# A minibinder against an anti-sigma factor antagonist

The binder covers a mostly helical surface of the anti-sigma factor antagonist from Candidatus Marinimicrobia, where leucines and isoleucines lie among polar and charged residues. All structures and binding effects described here are computed, not measured.

Target sequence: MKFENEVLNETLIIRVKDTTFDARGVKQFKRDMFLAISESDFKNIIVNLENVRMVDSTGLGGLLFAKRQTDIRGGRCYLVNPKSRIVSLLKISKLENIFDVVDTEQAALEAIA

Starting binder, 63 residues: MSDREIRAELRVVRRQLSPFGRRLFRRIRRQFRRQGLSLREFLELMQENPDVYNNPENFPDFD

Predicted starting complex, target first:
């Protein structure tokens, strides 16, 4: 599972570079997040899902894990450009209102500022 | 993981939930079944952060 990570302005940006976000990816996603926590101060998280076409319930659990980290820190958790399959699964799971969904990373950064 | 084990773990998750969270738990379980998603998939979701379901502010349209 490929990720790109960046910390900018109290915000951790995690870019999912694979088309699938599942149990294998979630393990790495959490590891990368724990590493970022040890190396940086941040309170907001942006998860860029623009390349992701497939997500399962473990993947959704990973997004909830990110939400928990922002709640602990008093920040916001944004999902960037989730495709219709992901949006549908969020709705089925009653999680659509838990996350802030935006079209671009820039939109998320502007909302945080 | 067997069905028995999955159901046992779901009982553990459910015990962490408020009365509000338990209503959501039932609703989401029903939606997973309707959409053909397995009981294992439901457990994998509900185990990650059960506390999110206890806060009614996260679910303004539920009731």
């Amino acid at each position: 599972m490929k990720f790109e990570n960046e910390v900018l302005n109290e915000t951790l940006i995690i870019r999912v570079k694979d088309t699938t976000f599942d149990a294998r990816g979630v393990k790495q996603f959490k590891r990368d997040m724990f590493l970022a926590i040890s190396e940086s101060d941040f309170k907001n998280i942006i998860v860029n899902l623009e390349n992701v076409r497939m997500v399962d319930s473990t993947g959704l659990g990973g997004l909830l894990f990110a939400k928990r980290q922002t709640d602990i820190r008093g920040g916001r958790c944004y999902l960037v450009n989730p495709k219709s399959r992901i949006v549908s699964l969020l709705k089925i799971s009653k999680l659509e209102n838990i996350f802030d969904v935006v079209d671009t990373e820039q939109a998320a950064l502007e909302a945080i500022a | 993981m067997s069905d028995r084990e999955i159901r046992a773990e779901l009982r553990v998750v459910r015990r962490q939930l408020s009365p509000f969270g338990r209503r959501l738990f039932r609703r989401i379980r029903r939606q997973f079944r309707r959409q053909g998603l397995s009981l294992r998939e439901f457990l994998e979701l509900m185990q990650e952060n059960p506390d999110v379901y206890n806060n009614p502010e996260n679910f303004p349209d539920f009731d």

Each variant mutates the binder and is compared with the current lead, initially the starting design.

## Glutamate in place of Arg27

With glutamate in place of Arg27, predicted affinity rises. The arginine, in the binder's second helix, puts a positive charge near the target's Lys94. Glutamate only grazes that lysine, so relief of repulsion probably explains the gain. This variant becomes the current lead.

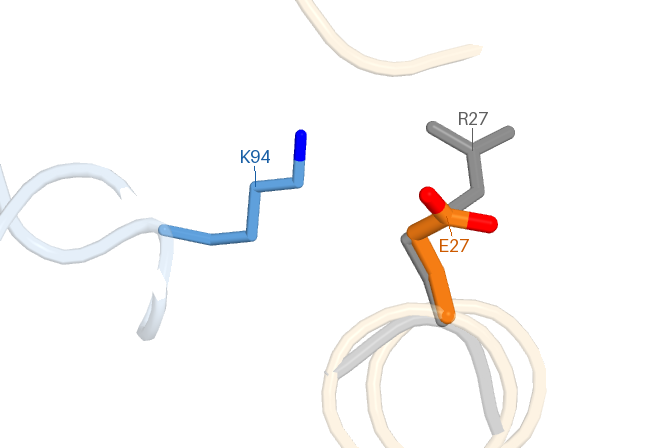
Glutamate in place of Arg27 near Lys94, with the old side chain gray, the new one orange and target residues blue. Each close-up shows one of several predicted models, with close polar atoms joined by dashes; the description keeps to bonds found in a majority of the models.

## Alanine in place of Gln31, leucine in place of Asn58

Alanine in place of Gln31, with leucine in place of Asn58, is predicted to bind better. Position 31 brushes the target's Ile92 before and after. Loop position 58 still rests on the target's Ile98, plausibly a better partner for leucine, and the binder's Asp51 gains a salt bridge to the target's Arg68. Both mutations are kept, though neither can be credited alone.

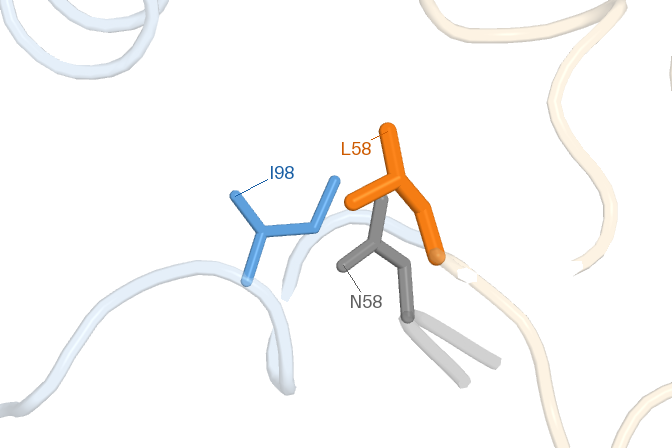
Leucine in place of Asn58, beside the target's Ile98.

## Methionine in place of Glu27

Computed binding goes down sharply with methionine in place of Glu27. Methionine lies more fully against the target's Lys94 but is uncharged, suggesting that a negative charge matters more here than close contact. Glutamate stays.

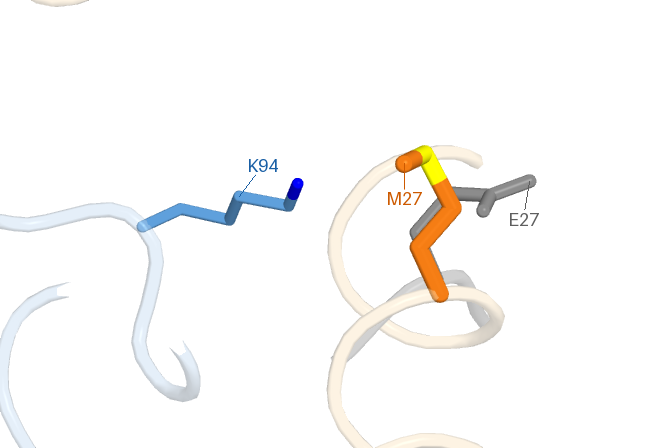
Methionine in place of Glu27, beside the target's Lys94.

## Isoleucine in place of Phe42

Isoleucine in place of Phe42 ranks far worse and is dropped. The phenylalanine, in the third helix, scarcely reaches the target's Ser57, and isoleucine makes no lasting target contact. So small a change hardly explains the loss; the ring may support the binder's own fold.

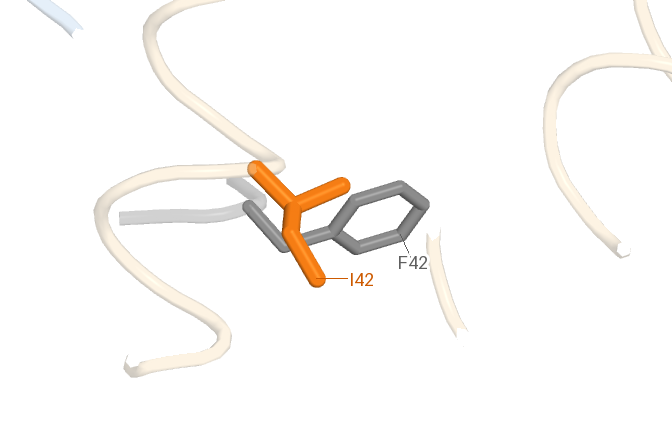
Isoleucine in place of Phe42, with no target residue near enough to draw.

## Methionine in place of Asp51, tyrosine in place of Leu58

Combining methionine in place of Asp51 with tyrosine in place of Leu58 makes predicted affinity fall steeply. Methionine gives up the fourth helix's salt bridge to the target's Arg68. Tyrosine keeps the target's Ile98, reaches Lys67 and hydrogen-bonds to Asp71. Either mutation could be responsible, and neither is kept.

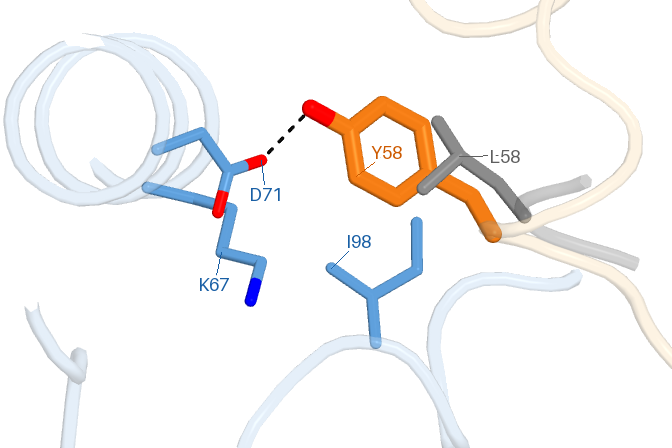
Tyrosine in place of Leu58, with the target's Lys67, Asp71 and Ile98.

## Valine in place of Ile28

Valine in place of Ile28 is predicted to be beneficial and joins the current lead. Both side chains sit against the target's Ser93 and Lys94, while the binder's Leu45 loses its contact with Ser93. The contacts offer no clear explanation, though the smaller residue may let the second helix settle more comfortably.

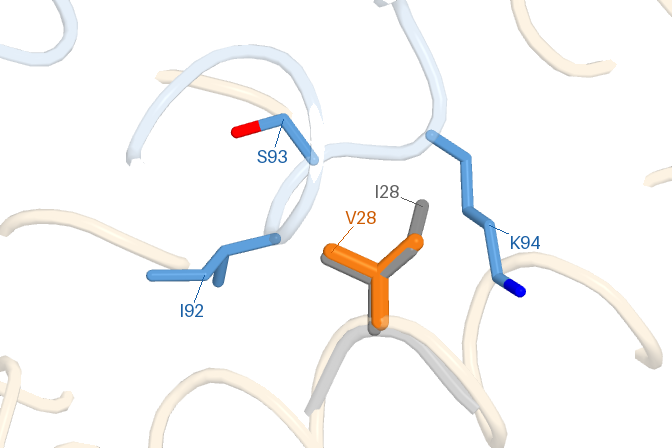
Valine in place of Ile28, with the target's Ile92, Ser93 and Lys94.

## Glutamate in place of Gln35

Glutamate in place of Gln35 is predicted to be neutral. The two are similar in shape and both lean on the target's Ile92, so the added charge appears to matter little. The current lead retains glutamine.

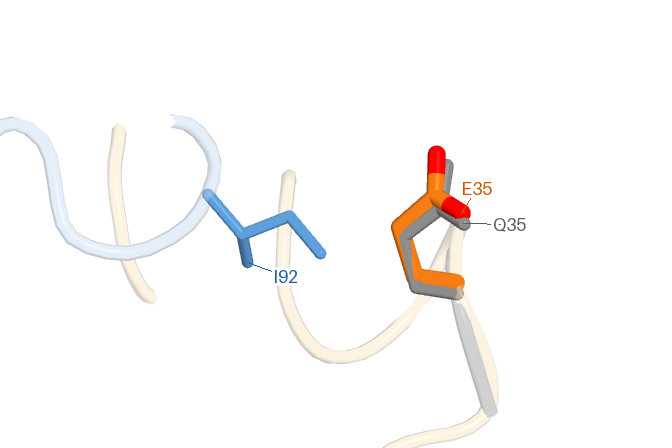
Glutamate in place of Gln35, beside the target's Ile92.

## Leucine in place of Phe32, valine in place of Phe42

The variant with leucine in place of Phe32 and valine in place of Phe42 ranks far worse and is discarded. Phe32 normally covers the target's Ile92 and Ser93, and Phe42 skims Ser57. The variant cannot be placed reliably on the target, so its contacts are unknown. Losing both rings may disturb the fold as well as the interface.

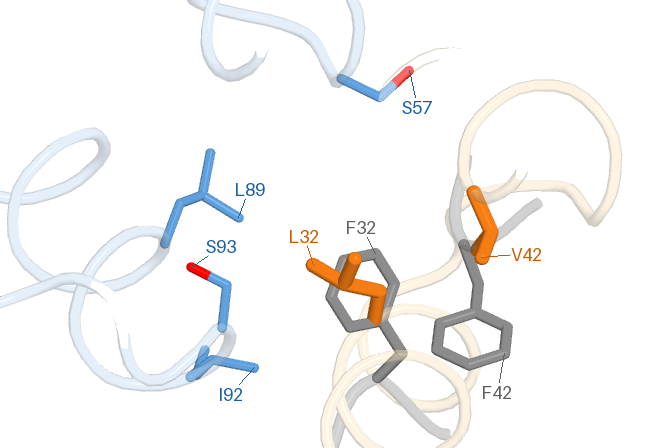
Leucine in place of Phe32 and valine in place of Phe42, with the target's Ser57, Leu89, Ile92 and Ser93.

## Alanine in place of Leu45

With alanine in place of Leu45, the binder is predicted to bind worse. Alanine still meets the target's Leu60 and also touches Ser57, but a methyl group probably buries less nonpolar surface. The binder's Leu37 also loses contact with the target's Ile92. Leucine remains.

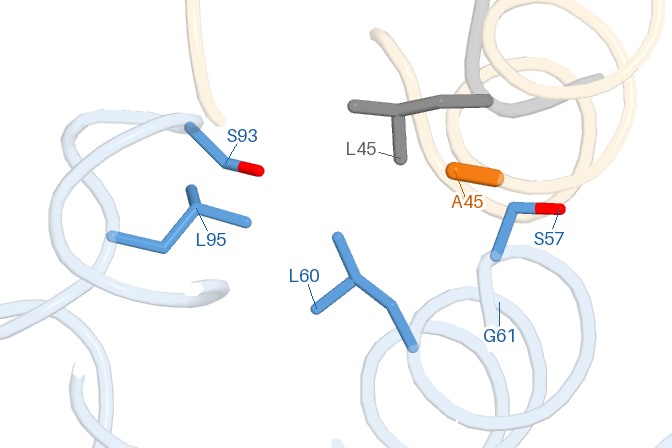
Alanine in place of Leu45, with target residues including Ser57, Leu60 and Gly61.

## Glutamate in place of Asp51

Predicted affinity falls with glutamate in place of Asp51. The salt bridge to the target's Arg68 survives, but the binder's Val52 leaves the target's Leu64. The longer side chain may hold the fourth helix in a poorer position, and aspartate is retained.

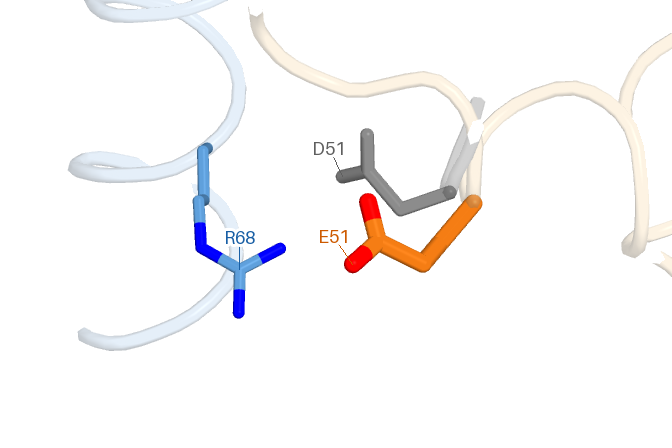
Glutamate in place of Asp51, beside the target's Arg68.

## Isoleucine in place of Leu58

Isoleucine in place of Leu58 is predicted to be strongly deleterious and is not adopted. Both isomers touch the target's Ile98, so the contacts leave the loss unexplained. Branching next to the backbone may suit this loop poorly.

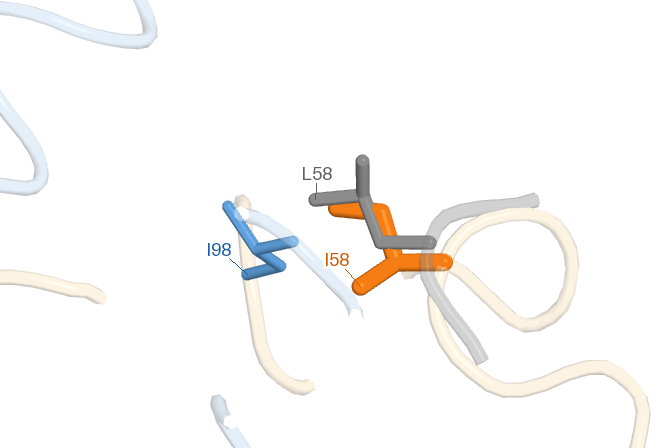
Isoleucine in place of Leu58, beside the target's Ile98.

## Glycine in place of Glu48

Glycine in place of Glu48 sends computed binding far down. The glutamate lightly touches the target's Arg68, whereas glycine just reaches Gly61. Glycine tends to destabilize helices and also removes a negative charge near the arginine; either effect could contribute. Glu48 stays.

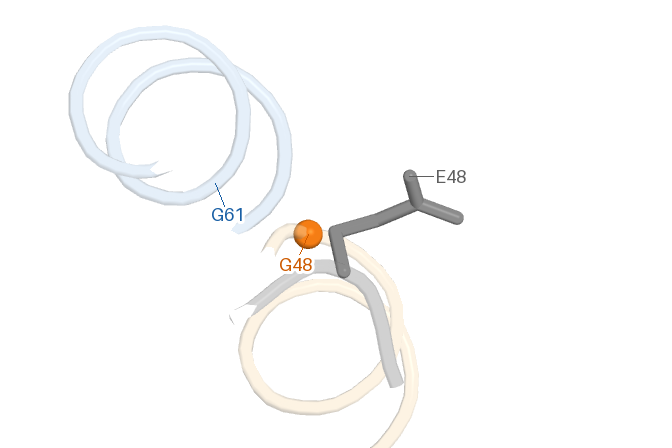
Glycine in place of Glu48 near the target's Gly61, with the old binder overlaid on the new pose.

## Arginine in place of Gln35, phenylalanine in place of Leu58

Together, arginine in place of Gln35 and phenylalanine in place of Leu58 are predicted to bind much worse. Arginine keeps the contact with the target's Ile92, and phenylalanine spreads from Ile98 to Lys67. The binder's Asn49, however, loses its hydrogen bond to the target's Arg68. The two mutations' effects cannot be separated, and both are dropped.

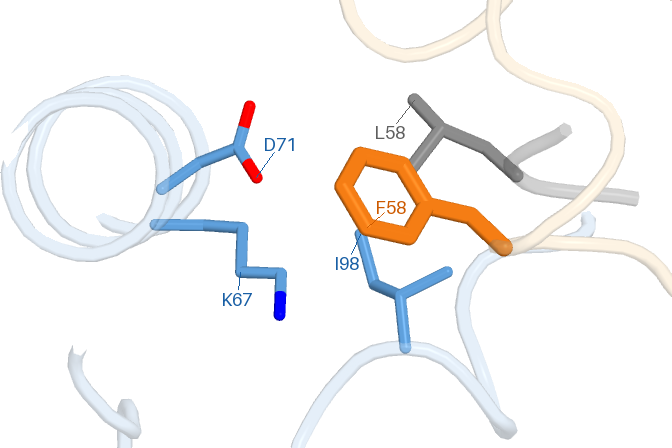
Phenylalanine in place of Leu58, with the target's Lys67, Asp71 and Ile98.

## Methionine in place of Ala31

Methionine in place of Ala31 ranks far worse. Where alanine grazes the target's Ile92, methionine presses on both Ile92 and Lys94. The extra bulk may crowd the second helix against the target, and the current lead keeps alanine.

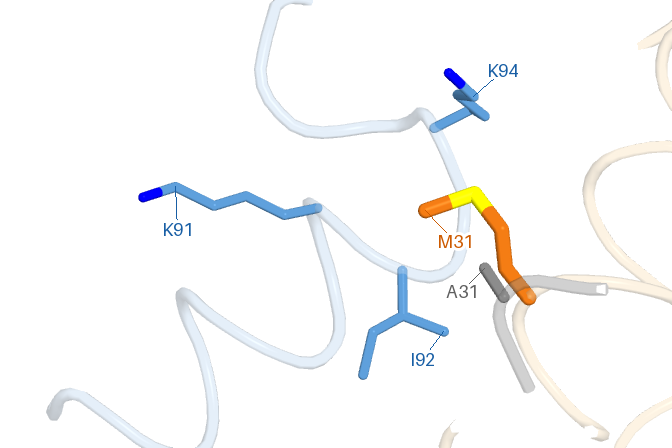
Methionine in place of Ala31, with the target's Lys91, Ile92 and Lys94.

## Tryptophan in place of Tyr53

Predicted affinity falls heavily with tryptophan in place of Tyr53. The tyrosine, in the fourth helix, rests on the target's Leu95 and hydrogen-bonds to the Ser93 backbone. Tryptophan keeps Leu95 and adds Leu64 but loses that bond, and the binder's Asn49 lets go of the target's Arg68. The added nonpolar contact apparently cannot compensate, so tyrosine remains.

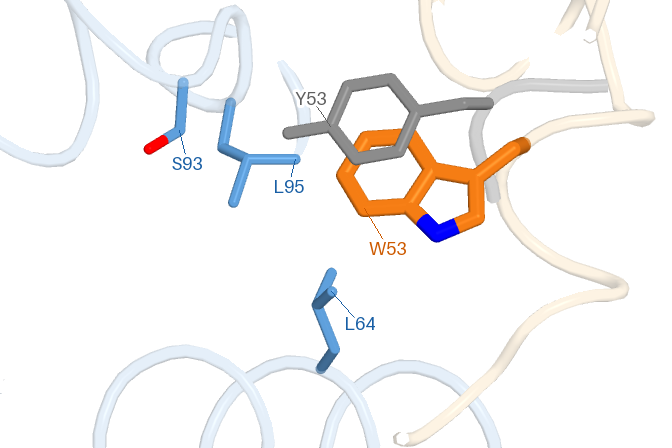
Tryptophan in place of Tyr53, with the target's Leu64, Ser93 and Leu95.

## Isoleucine in place of Glu44

Computed binding goes up with isoleucine in place of Glu44, and the mutation is carried forward. This third-helix position trades a hydrogen bond to the target's Thr58 for packing against Ser57. The bond may have been worth little, since water competes for it and a charged group is costly to bury.

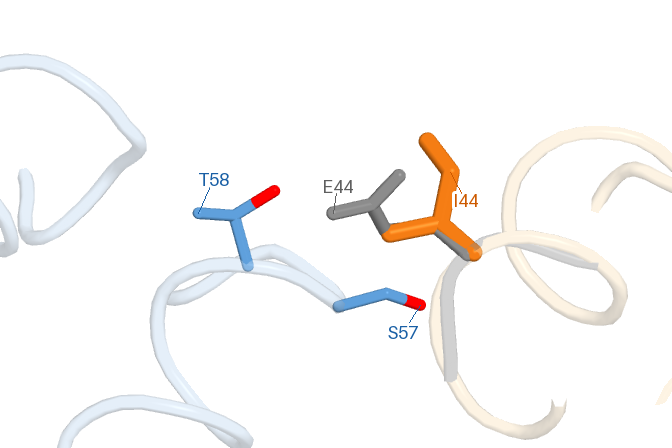
Isoleucine in place of Glu44, with the target's Ser57 and Thr58.

## Arginine in place of Glu41

Arginine in place of Glu41 is predicted to be deleterious. Although close to the target's like-charged Asp56, the glutamate hydrogen-bonds to both the side chain and backbone of Ser57. Arginine removes the repulsion but holds Ser57 only through its own backbone. The lost bonds seem to matter more, and glutamate is kept.

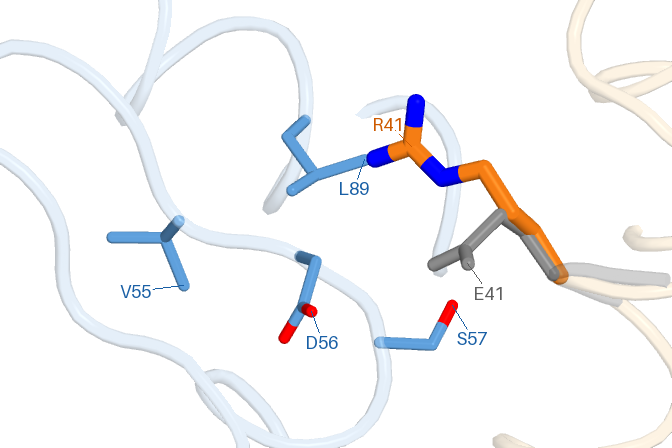
Arginine in place of Glu41, with the target's Val55, Asp56, Ser57 and Leu89.

## The resulting design

The best design carries Glu27, Val28, Ala31, Ile44 and Leu58. It ranks far better than the start, and its interface is predicted with confidence.

Final binder: MSDREIRAELRVVRRQLSPFGRRLFREVRRAFRRQGLSLREFLILMQENPDVYNNPELFPDFD

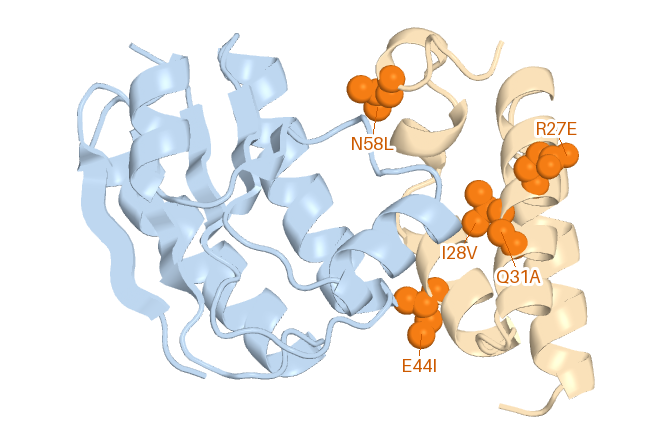
The final complex, with the target pale blue, the binder pale orange and side chains that differ from the start as orange spheres.

## What this target wants from a binder

Along the target's Ile92, Ser93 and Lys94, the predictions favor compact residues, Val28 and Ala31, beside the binder's Phe32, with a negative charge at position 27. Position 35 accepts glutamine or glutamate.

Around the target's Ser57 and Leu60, they favor hydrogen bonding from the binder's Glu41 and nonpolar packing from Ile44 and Leu45. Further along, the preferred binder has the short acid Asp51 on the target's Arg68, Tyr53 on Leu95 and the Ser93 backbone, and Leu58 on Ile98. Phe42 and Glu48 appear worth keeping despite little direct contact.

The predictions argue against methionine at binder positions 27 and 31, arginine at 41, alanine at 45, glycine at 48, tryptophan at 53 and isoleucine at 42 or 58. Aromatics at 58 fare badly too, though only alongside other mutations. A side chain that touches more of this target often ranks worse, so the predictions favor a good fit of shape and charge over added bulk.